# Mutating a minibinder against long-chain fatty acid–CoA ligase

The target was a long-chain fatty acid–CoA ligase from Actinomycetota.

Target sequence: MAIWARGGSSEGGIDAPGDLPRAALLHRRRRPMPIEVLRSFEETFGCEVFEGYGLSETAPIACFNQPAVPRKAGTIGVPVRGCELRLVDDEGNEVHDIDVPGEIEIKGENVMKGYWNRPTATAEAVVDGWFRTGDIATRDGDGYYRIVDRKKDVIIRGGYNVYPREVEEVLYEHPAVAEAAVVGIRDEYLGEQVGAAVALKRGARAEPAELVEFVKQRLADYKYPRRIWLVDSLPKGPTGKILRRSVEPPA

Starting binder sequence: SGYRFVIAKFPNGVIIIFVIPDDDEYDEDEIDEYIKVIPSEESGEVFSREEVREMYRRLLKLLRDYNQ

Predicted complex (target, then binder):
Amino acid sequence: MAIWARGGSSEGGIDAPGDLPRAALLHRRRRPMPIEVLRSFEETFGCEVFEGYGLSETAPIACFNQPAVPRKAGTIGVPVRGCELRLVDDEGNEVHDIDVPGEIEIKGENVMKGYWNRPTATAEAVVDGWFRTGDIATRDGDGYYRIVDRKKDVIIRGGYNVYPREVEEVLYEHPAVAEAAVVGIRDEYLGEQVGAAVALKRGARAEPAELVEFVKQRLADYKYPRRIWLVDSLPKGPTGKILRRSVEPPA
Amino acid sequence: SGYRFVIAKFPNGVIIIFVIPDDDEYDEDEIDEYIKVIPSEESGEVFSREEVREMYRRLLKLLRDYNQ
């Protein structure tokens, strides 16, 4: 397989692996693989492991940590040959700045072939040959992409984007917090306000105001939750994962 | 929407692609649907199917243990 080889020649480049496993059409995972898990697997089986990202709709690999470049844990790597990636803002303008979030758009022949078979269901997803993924990422100075959040989960507070995962990670730093879900709350003037449902560790105590102040001290002013409410447990799906969209703020 | 995957590259030239399901859970009866094996280009070497399935089971177990 020439997936790593530049075809020995410079034109071989970094190609996508062949056909992907069928389960790729049915499953989505957006969280990075923990480095500890990757390292343990590599040691157990004597291999080198790379993470990547692809489209469920057409099943092509779009991006991965490739052997020809240094691996960066937590990233989905760099674009493969034949696929172009870009980041766009809410106005549709391309984001060029390092570490500035935008929606991943993908352009490539395999992406377009997939959409020819389902044009009505996906027509709004492709604009000028670019497929909008619904995933928000950043790109670093070396061209590596990192998934930040899903577009539909981004909170827009008075024109500012607030990424729930960023706020949740700060909440998890508080010693009393067991589980947290950061959500947008409808707000008459701002459109949305930042809120959070928090479940505390067994036997732990923390008041909502304490948790608000904890986050306020650690993030930019527009990002911290103005409302935190304590819950016994967060809503979860059949697999036990927190369902952010099922979180309901108190009246 | 996109998905994440793991590619394992072995010194013998074999490459295995593992799909990582949402919630780190998979259907054991359909385990092969999560796996793609690419034989070594030079030697044609592969692992046995059961060896590859065990690799996948171990990967998912490591993920589940990490998340507890």

All structures and outcomes described here were predicted by computation, and none came from a binding measurement.

## Step 1: F5→M

F5→M ranked better than the starting design and became the reference, the design on which further mutations were made. In the binder's first strand, F5 had rested against target G52, Y53, I61 and F64. Methionine kept the backbone hydrogen bond to G52 and lay against G54 and I61.

The binder also shifted, bringing its S1 and G2 into hydrogen bonds with target R150 and its I7 against target F50. A flexible side chain may have let the strand settle more comfortably.

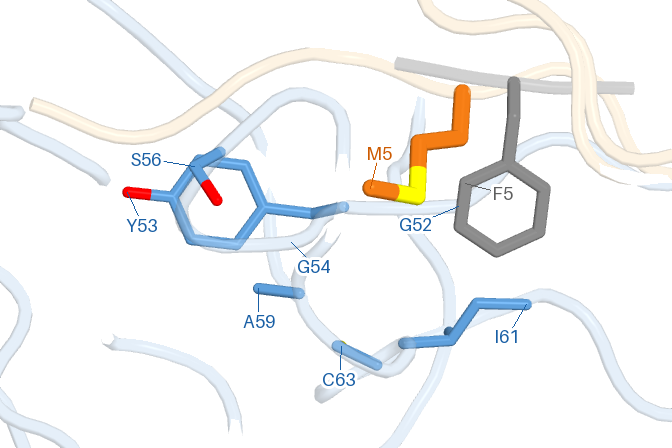
Binder F5→M near target G52, Y53, G54 and I61, with the old side chain in gray, the new one in orange and target residues in blue. Throughout, dashed lines are the polar contacts of just the one model drawn; the text counts only contacts that most of the models share.

## Step 2: Y3→R + M5→Y

This pair scored level with the reference and was not kept. Both first-strand positions held their backbone hydrogen bonds. Arginine lost the contacts of binder Y3 with target L55 and S56, while tyrosine at position 5 added packing against target G52 and Y53. A loss and a gain may have cancelled, or neither may have mattered much.

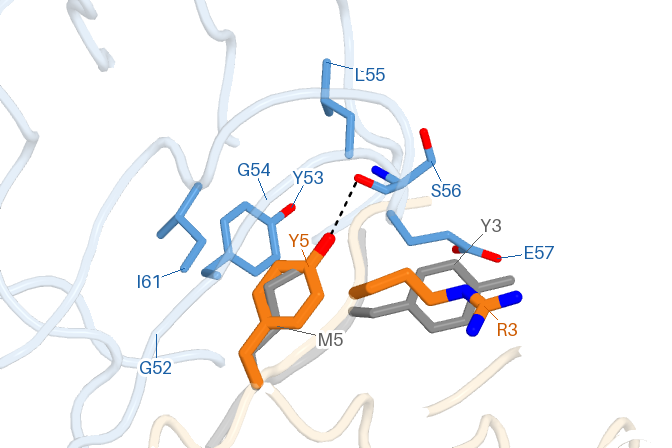
Binder Y3→R and M5→Y beside target residues G52 to E57 and I61.

## Step 3: L63→I + N67→K

These helix mutations were predicted to be harmless, and the reference stood. Isoleucine retained the contacts of binder L63 with target M33 and T239 but missed V37. Binder N67 had hydrogen-bonded to the backbone of target T239 and leaned on G240, whereas lysine only grazed them. The lost interactions appeared dispensable.

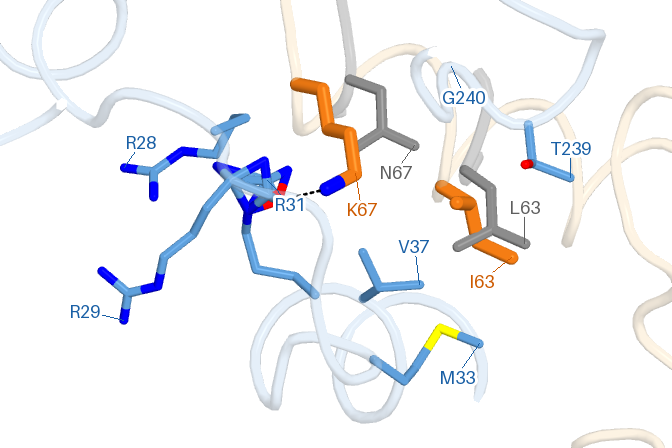
Binder L63→I and N67→K with target M33, V37, T239 and G240.

## Step 4: L59→E

L59→E left the ranking about where it was and was set aside. This helix position lay against target F41 before and after. Charge is usually costly beside a hydrophobic surface, but glutamate's methylene groups may have supplied enough of leucine's nonpolar contact.

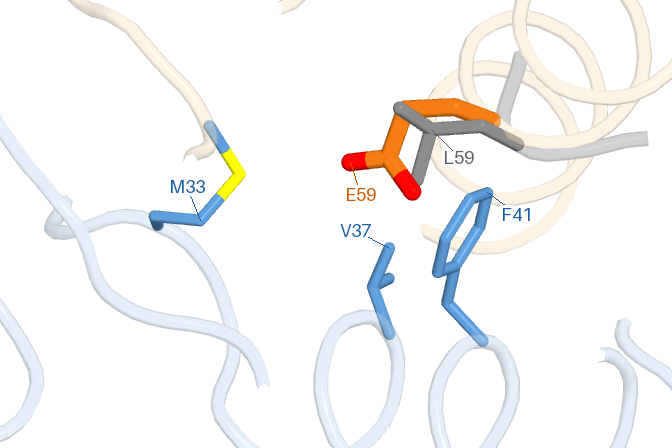
Binder L59→E near target M33, V37 and F41.

## Step 5: M55→F

With M55→F the design ranked about the same, so methionine stayed. Either side chain reached from the helix to target F41 and F45, while binder F10 lost its contact with F45 in the mutant. An extra ring offered no evident advantage on this aromatic patch.

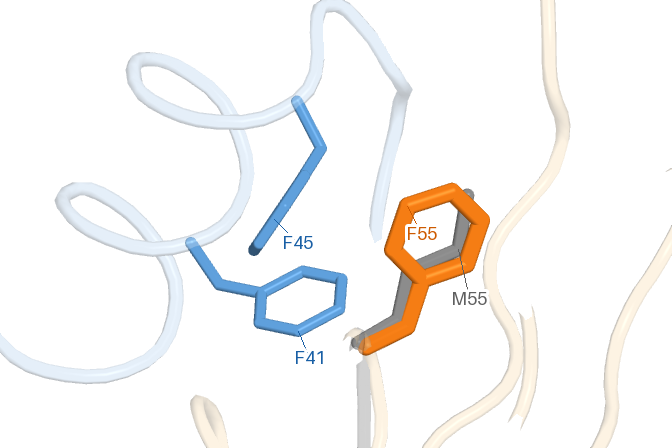
Binder M55→F beside target F41 and F45.

## Step 6: I7→L + D24→Y

The combination scored on a par with the reference and was dropped. In the first strand, leucine kept the backbone bond to target F50 and the packing against F50 and F64, but lost I61. Binder loop residue D24 had only brushed target L243 and R245; tyrosine instead lay along target R31 and hydrogen-bonded to the backbone of R31 and P32. The binder repositioned, apparently into a comparable arrangement.

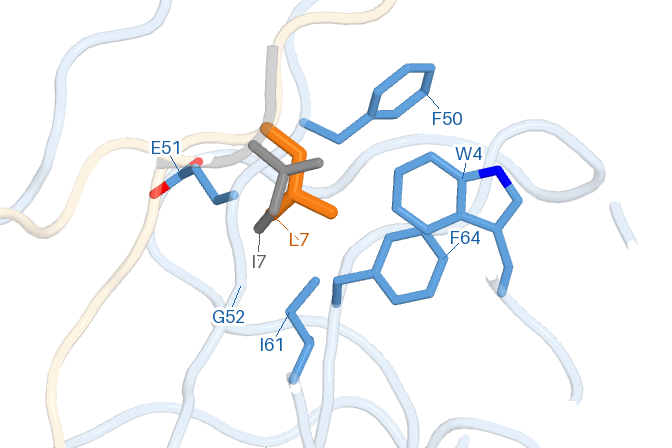
Binder I7→L among target F50, I61 and F64.

## Step 7: F10→Q + L63→I

Together these were predicted to be harmless, though they were not carried forward. Glutamine largely gave up the contacts that first-strand F10 had made with target F45 and C47, and isoleucine at position 63 again lost target V37. The result suggested that the ring at position 10 contributed little.

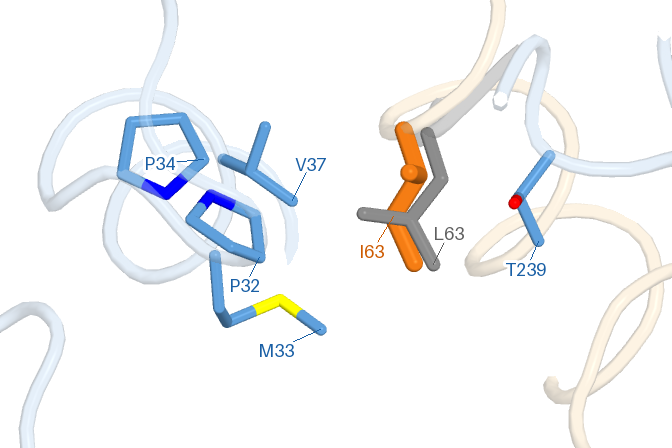
Binder L63→I near target M33, V37 and T239.

## Step 8: S1→G + I17→V

This design ranked alongside the reference and did not replace it. At the binder's N terminus, glycine lacked the hydroxyl with which serine had hydrogen-bonded to target R150. In the second strand, valine touched target I61 as isoleucine had. Neither the hydroxyl nor isoleucine's extra carbon seemed necessary.

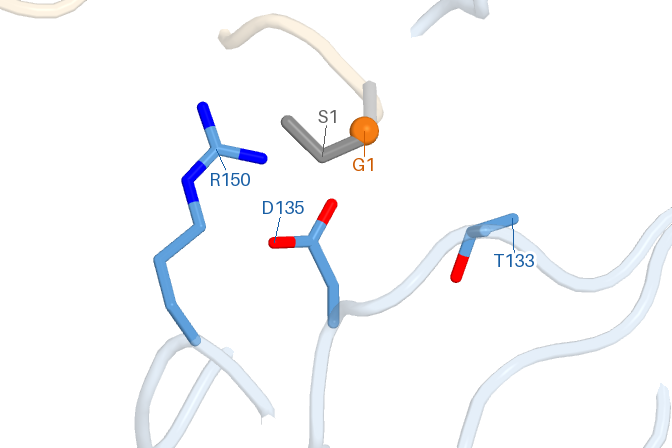
Binder S1→G with target T133, D135 and R150.

## Step 9: K9→Y + I20→V

These mutations scored below the reference and were discarded. Locally, both added packing: first-strand Y9 met target F50 while keeping its backbone bond to E48, and loop residue V20 settled against target M33, which isoleucine had hardly reached.

However, the binder moved, separating its I7 from target F50, its G2 from target R150 and its R64 side chain from target P238. Tyrosine may have competed with I7 for F50, although the penalty could not be assigned to either mutation alone.

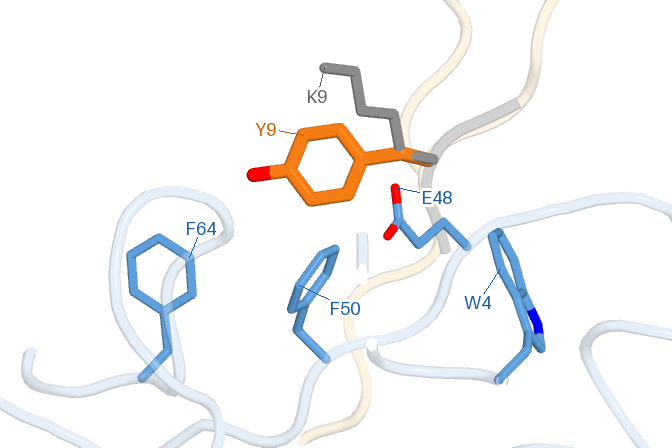
Binder K9→Y near target W4, E48, F50 and F64.

## Step 10: K9→N

K9→N made no appreciable difference to the ranking, and lysine was retained. Asparagine formed the same backbone hydrogen bond with target E48. Such strand pairing uses main-chain atoms, which probably explained why a shorter, uncharged polar residue served equally well.

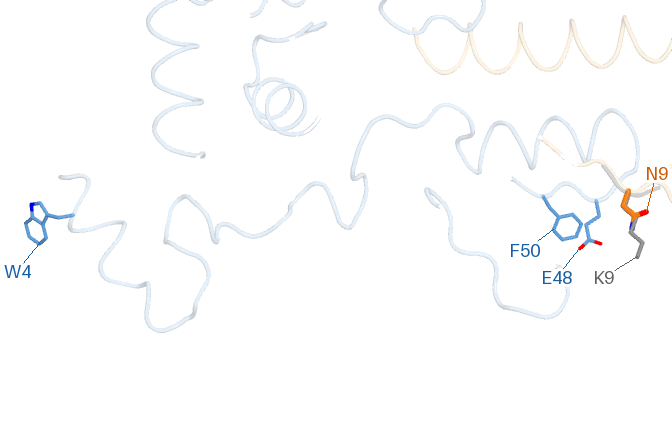
Binder K9→N beside target W4, E48 and F50.

## Step 11: Y3→G + D24→E

The pair was predicted to be helpful and became the new reference. Glycine gave up tyrosine's packing against target L55 and S56 but preserved the backbone bond to G54. Binder V19 now touched S56, and binder S1 made backbone hydrogen bonds to target S56 and E57. The bonds from binder S1 to target R150 and from binder G2 to target D135 were lost.

In the loop, the longer glutamate formed a salt bridge with target R245, which aspartate had scarcely contacted. The gain could have come from clearing space near the N terminus, from this charge pairing, or from both.

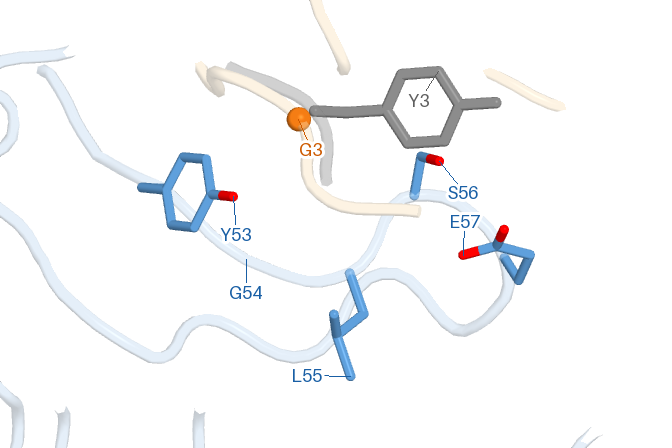
Binder Y3→G with target G54, L55, S56 and E57.

## Step 12: I7→V

I7→V ranked worse, so isoleucine remained. Valine kept the backbone bond to target F50 and still touched I61, but with one carbon fewer it no longer packed against F50 or F64. Leucine had reached both rings in step 6 without an overall penalty, suggesting that this position needed a hydrophobic side chain of sufficient length.

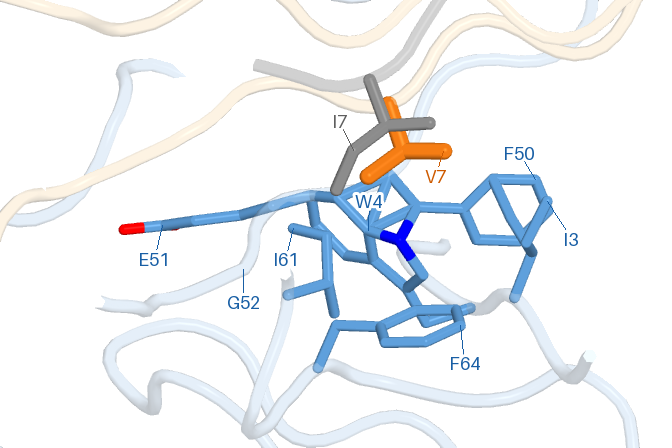
Binder I7→V among target F50, I61 and F64.

## Step 13: G2→A + E24→D

The ranking was essentially unchanged by this pair, which was not adopted. First-strand alanine exchanged glycine's hydrogen bonds to target T133 and R150 for packing against Y53 and T133. Aspartate at position 24 lost the salt bridge to target R245 and touched L243 instead. This hinted that the bridge alone had not accounted for step 11, unless alanine made up for its loss.

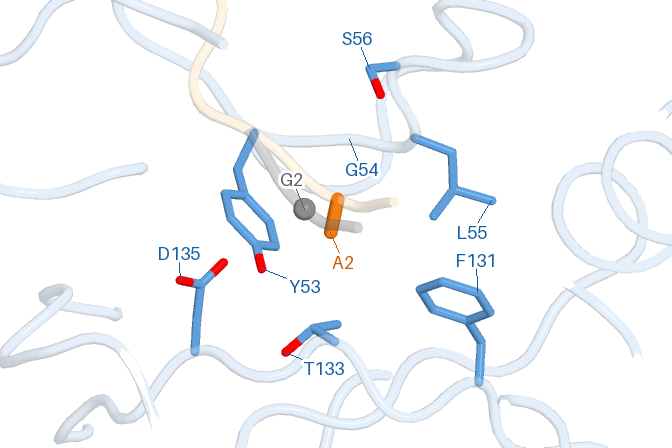
Binder G2→A near target Y53, T133 and D135.

## Step 14: I17→L

I17→L was predicted to be harmful and was rejected. Both side chains lay against target I61, so the local contacts did not explain the result. Farther away, binder R4 left target P32 and I147, and binder D22 and E24 paired with target R30 and R31, respectively. Since valine had been tolerated in step 8, the second strand may have preferred a β-branched residue here, as strands often do.

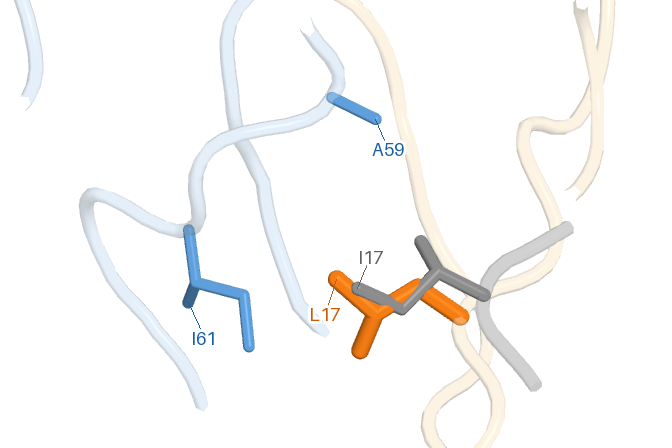
Binder I17→L beside target A59 and I61.

## Step 15: S1→P

S1→P scored about even with the reference, which kept its serine. Proline preserved the main-chain pairing with target S56 but lost the hydrogen bond to E57. As in step 8, the binder's first position appeared undemanding.

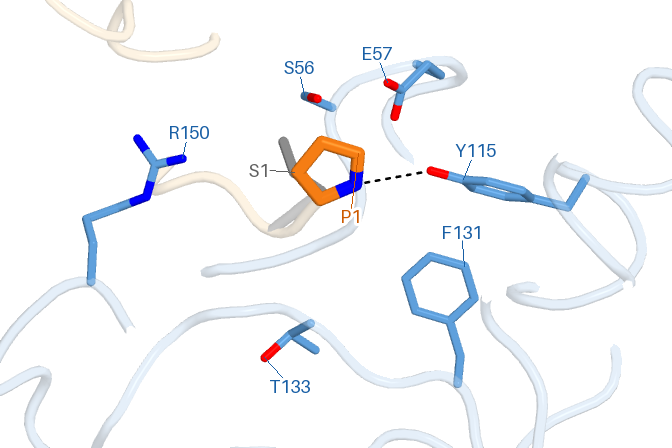
Binder S1→P with target S56, E57, T133 and R150.

## Step 16: G3→Q + R64→N

These mutations were predicted to be harmless but were not retained. Glutamine kept the backbone bond to target G54 and touched S56, which binder V19 released. In the helix, asparagine maintained arginine's hydrogen bonds to the backbone of target P238 and T239, while losing its packing against P238. Glycine therefore did not seem essential at position 3.

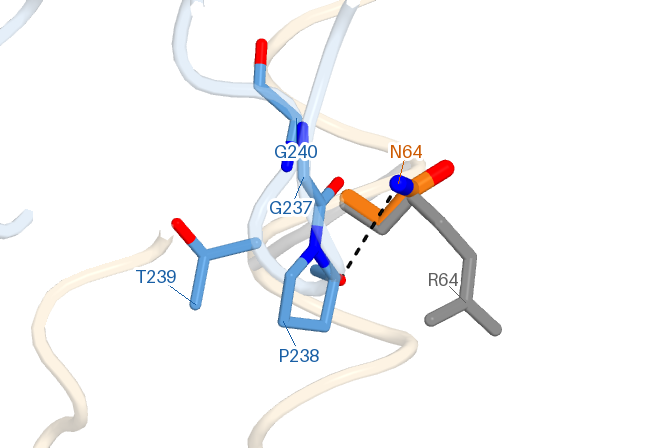
Binder R64→N beside target residues G237 to G240.

## Step 17: I15→T + E25→D

This pair scored above the reference and took its place. Position 15, in the second strand, had no persistent contact with the target as either residue. Loop residue E25 had none either, but the shorter aspartate formed salt bridges with target K152 and R245.

Nearby, binder D22 also paired with R245, and binder D23 gained a hydrogen bond to the backbone of target G240 and contact with K241. In exchange, binder E24 lost its salt bridge, I7 left target F64 and I17 left target I61. A better fit between the acidic loop and this basic patch was a plausible cause, although a contribution from threonine could not be excluded.

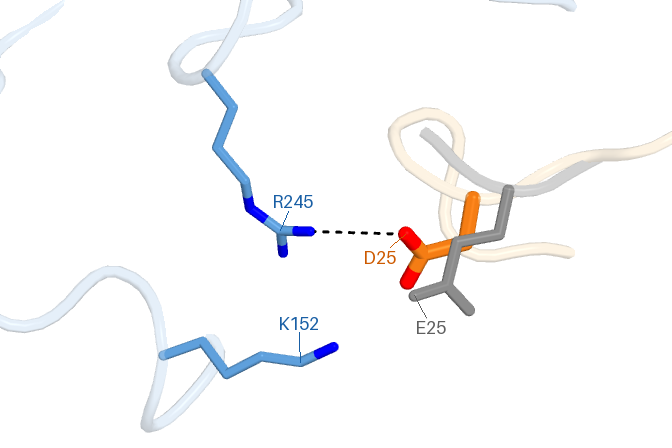
Binder E25→D with target K152 and R245.

## The final design

The best design came from step 17 and ranked far better than the start. It carried Y3→G + F5→M + I15→T + D24→E + E25→D.

Final binder sequence: SGGRMVIAKFPNGVTIIFVIPDDEDYDEDEIDEYIKVIPSEESGEVFSREEVREMYRRLLKLLRDYNQ

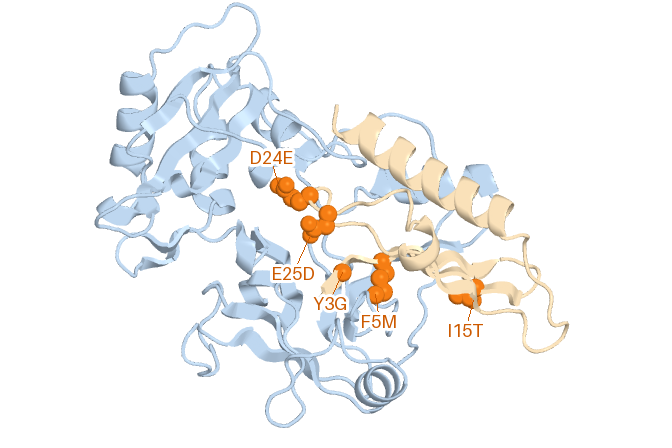
The whole final complex, with the target in pale blue, the binder in pale orange and side chains that differ from the start as orange spheres.

## What the predictions favored

The predictions favored a first strand paired with the target's backbone, with binder positions 3, 5, 7 and 9 bonded to target G54, G52, F50 and E48. Flexible methionine was preferred to phenylalanine at position 5, the only gain traced to a single mutation. Position 7 called for isoleucine or leucine, long enough to reach target F50. Position 3 needed no large side chain, and lysine or asparagine suited position 9.

The best model also placed an acidic loop, binder residues 22 to 25, against target R150, K152 and R245. Glutamate at 24 and aspartate at 25 each arrived with another mutation, so their individual value remained uncertain. On the helix, binder M55, L59, L62, L63 and Y66 covered the largely nonpolar surface around target M33, V37, F41 and F45, where the substitutions tried were tolerated without benefit.

The changes to avoid were shortening position 7 to valine, replacing the β-branched residue at 17 with leucine, and combining tyrosine at 9 with valine at 20.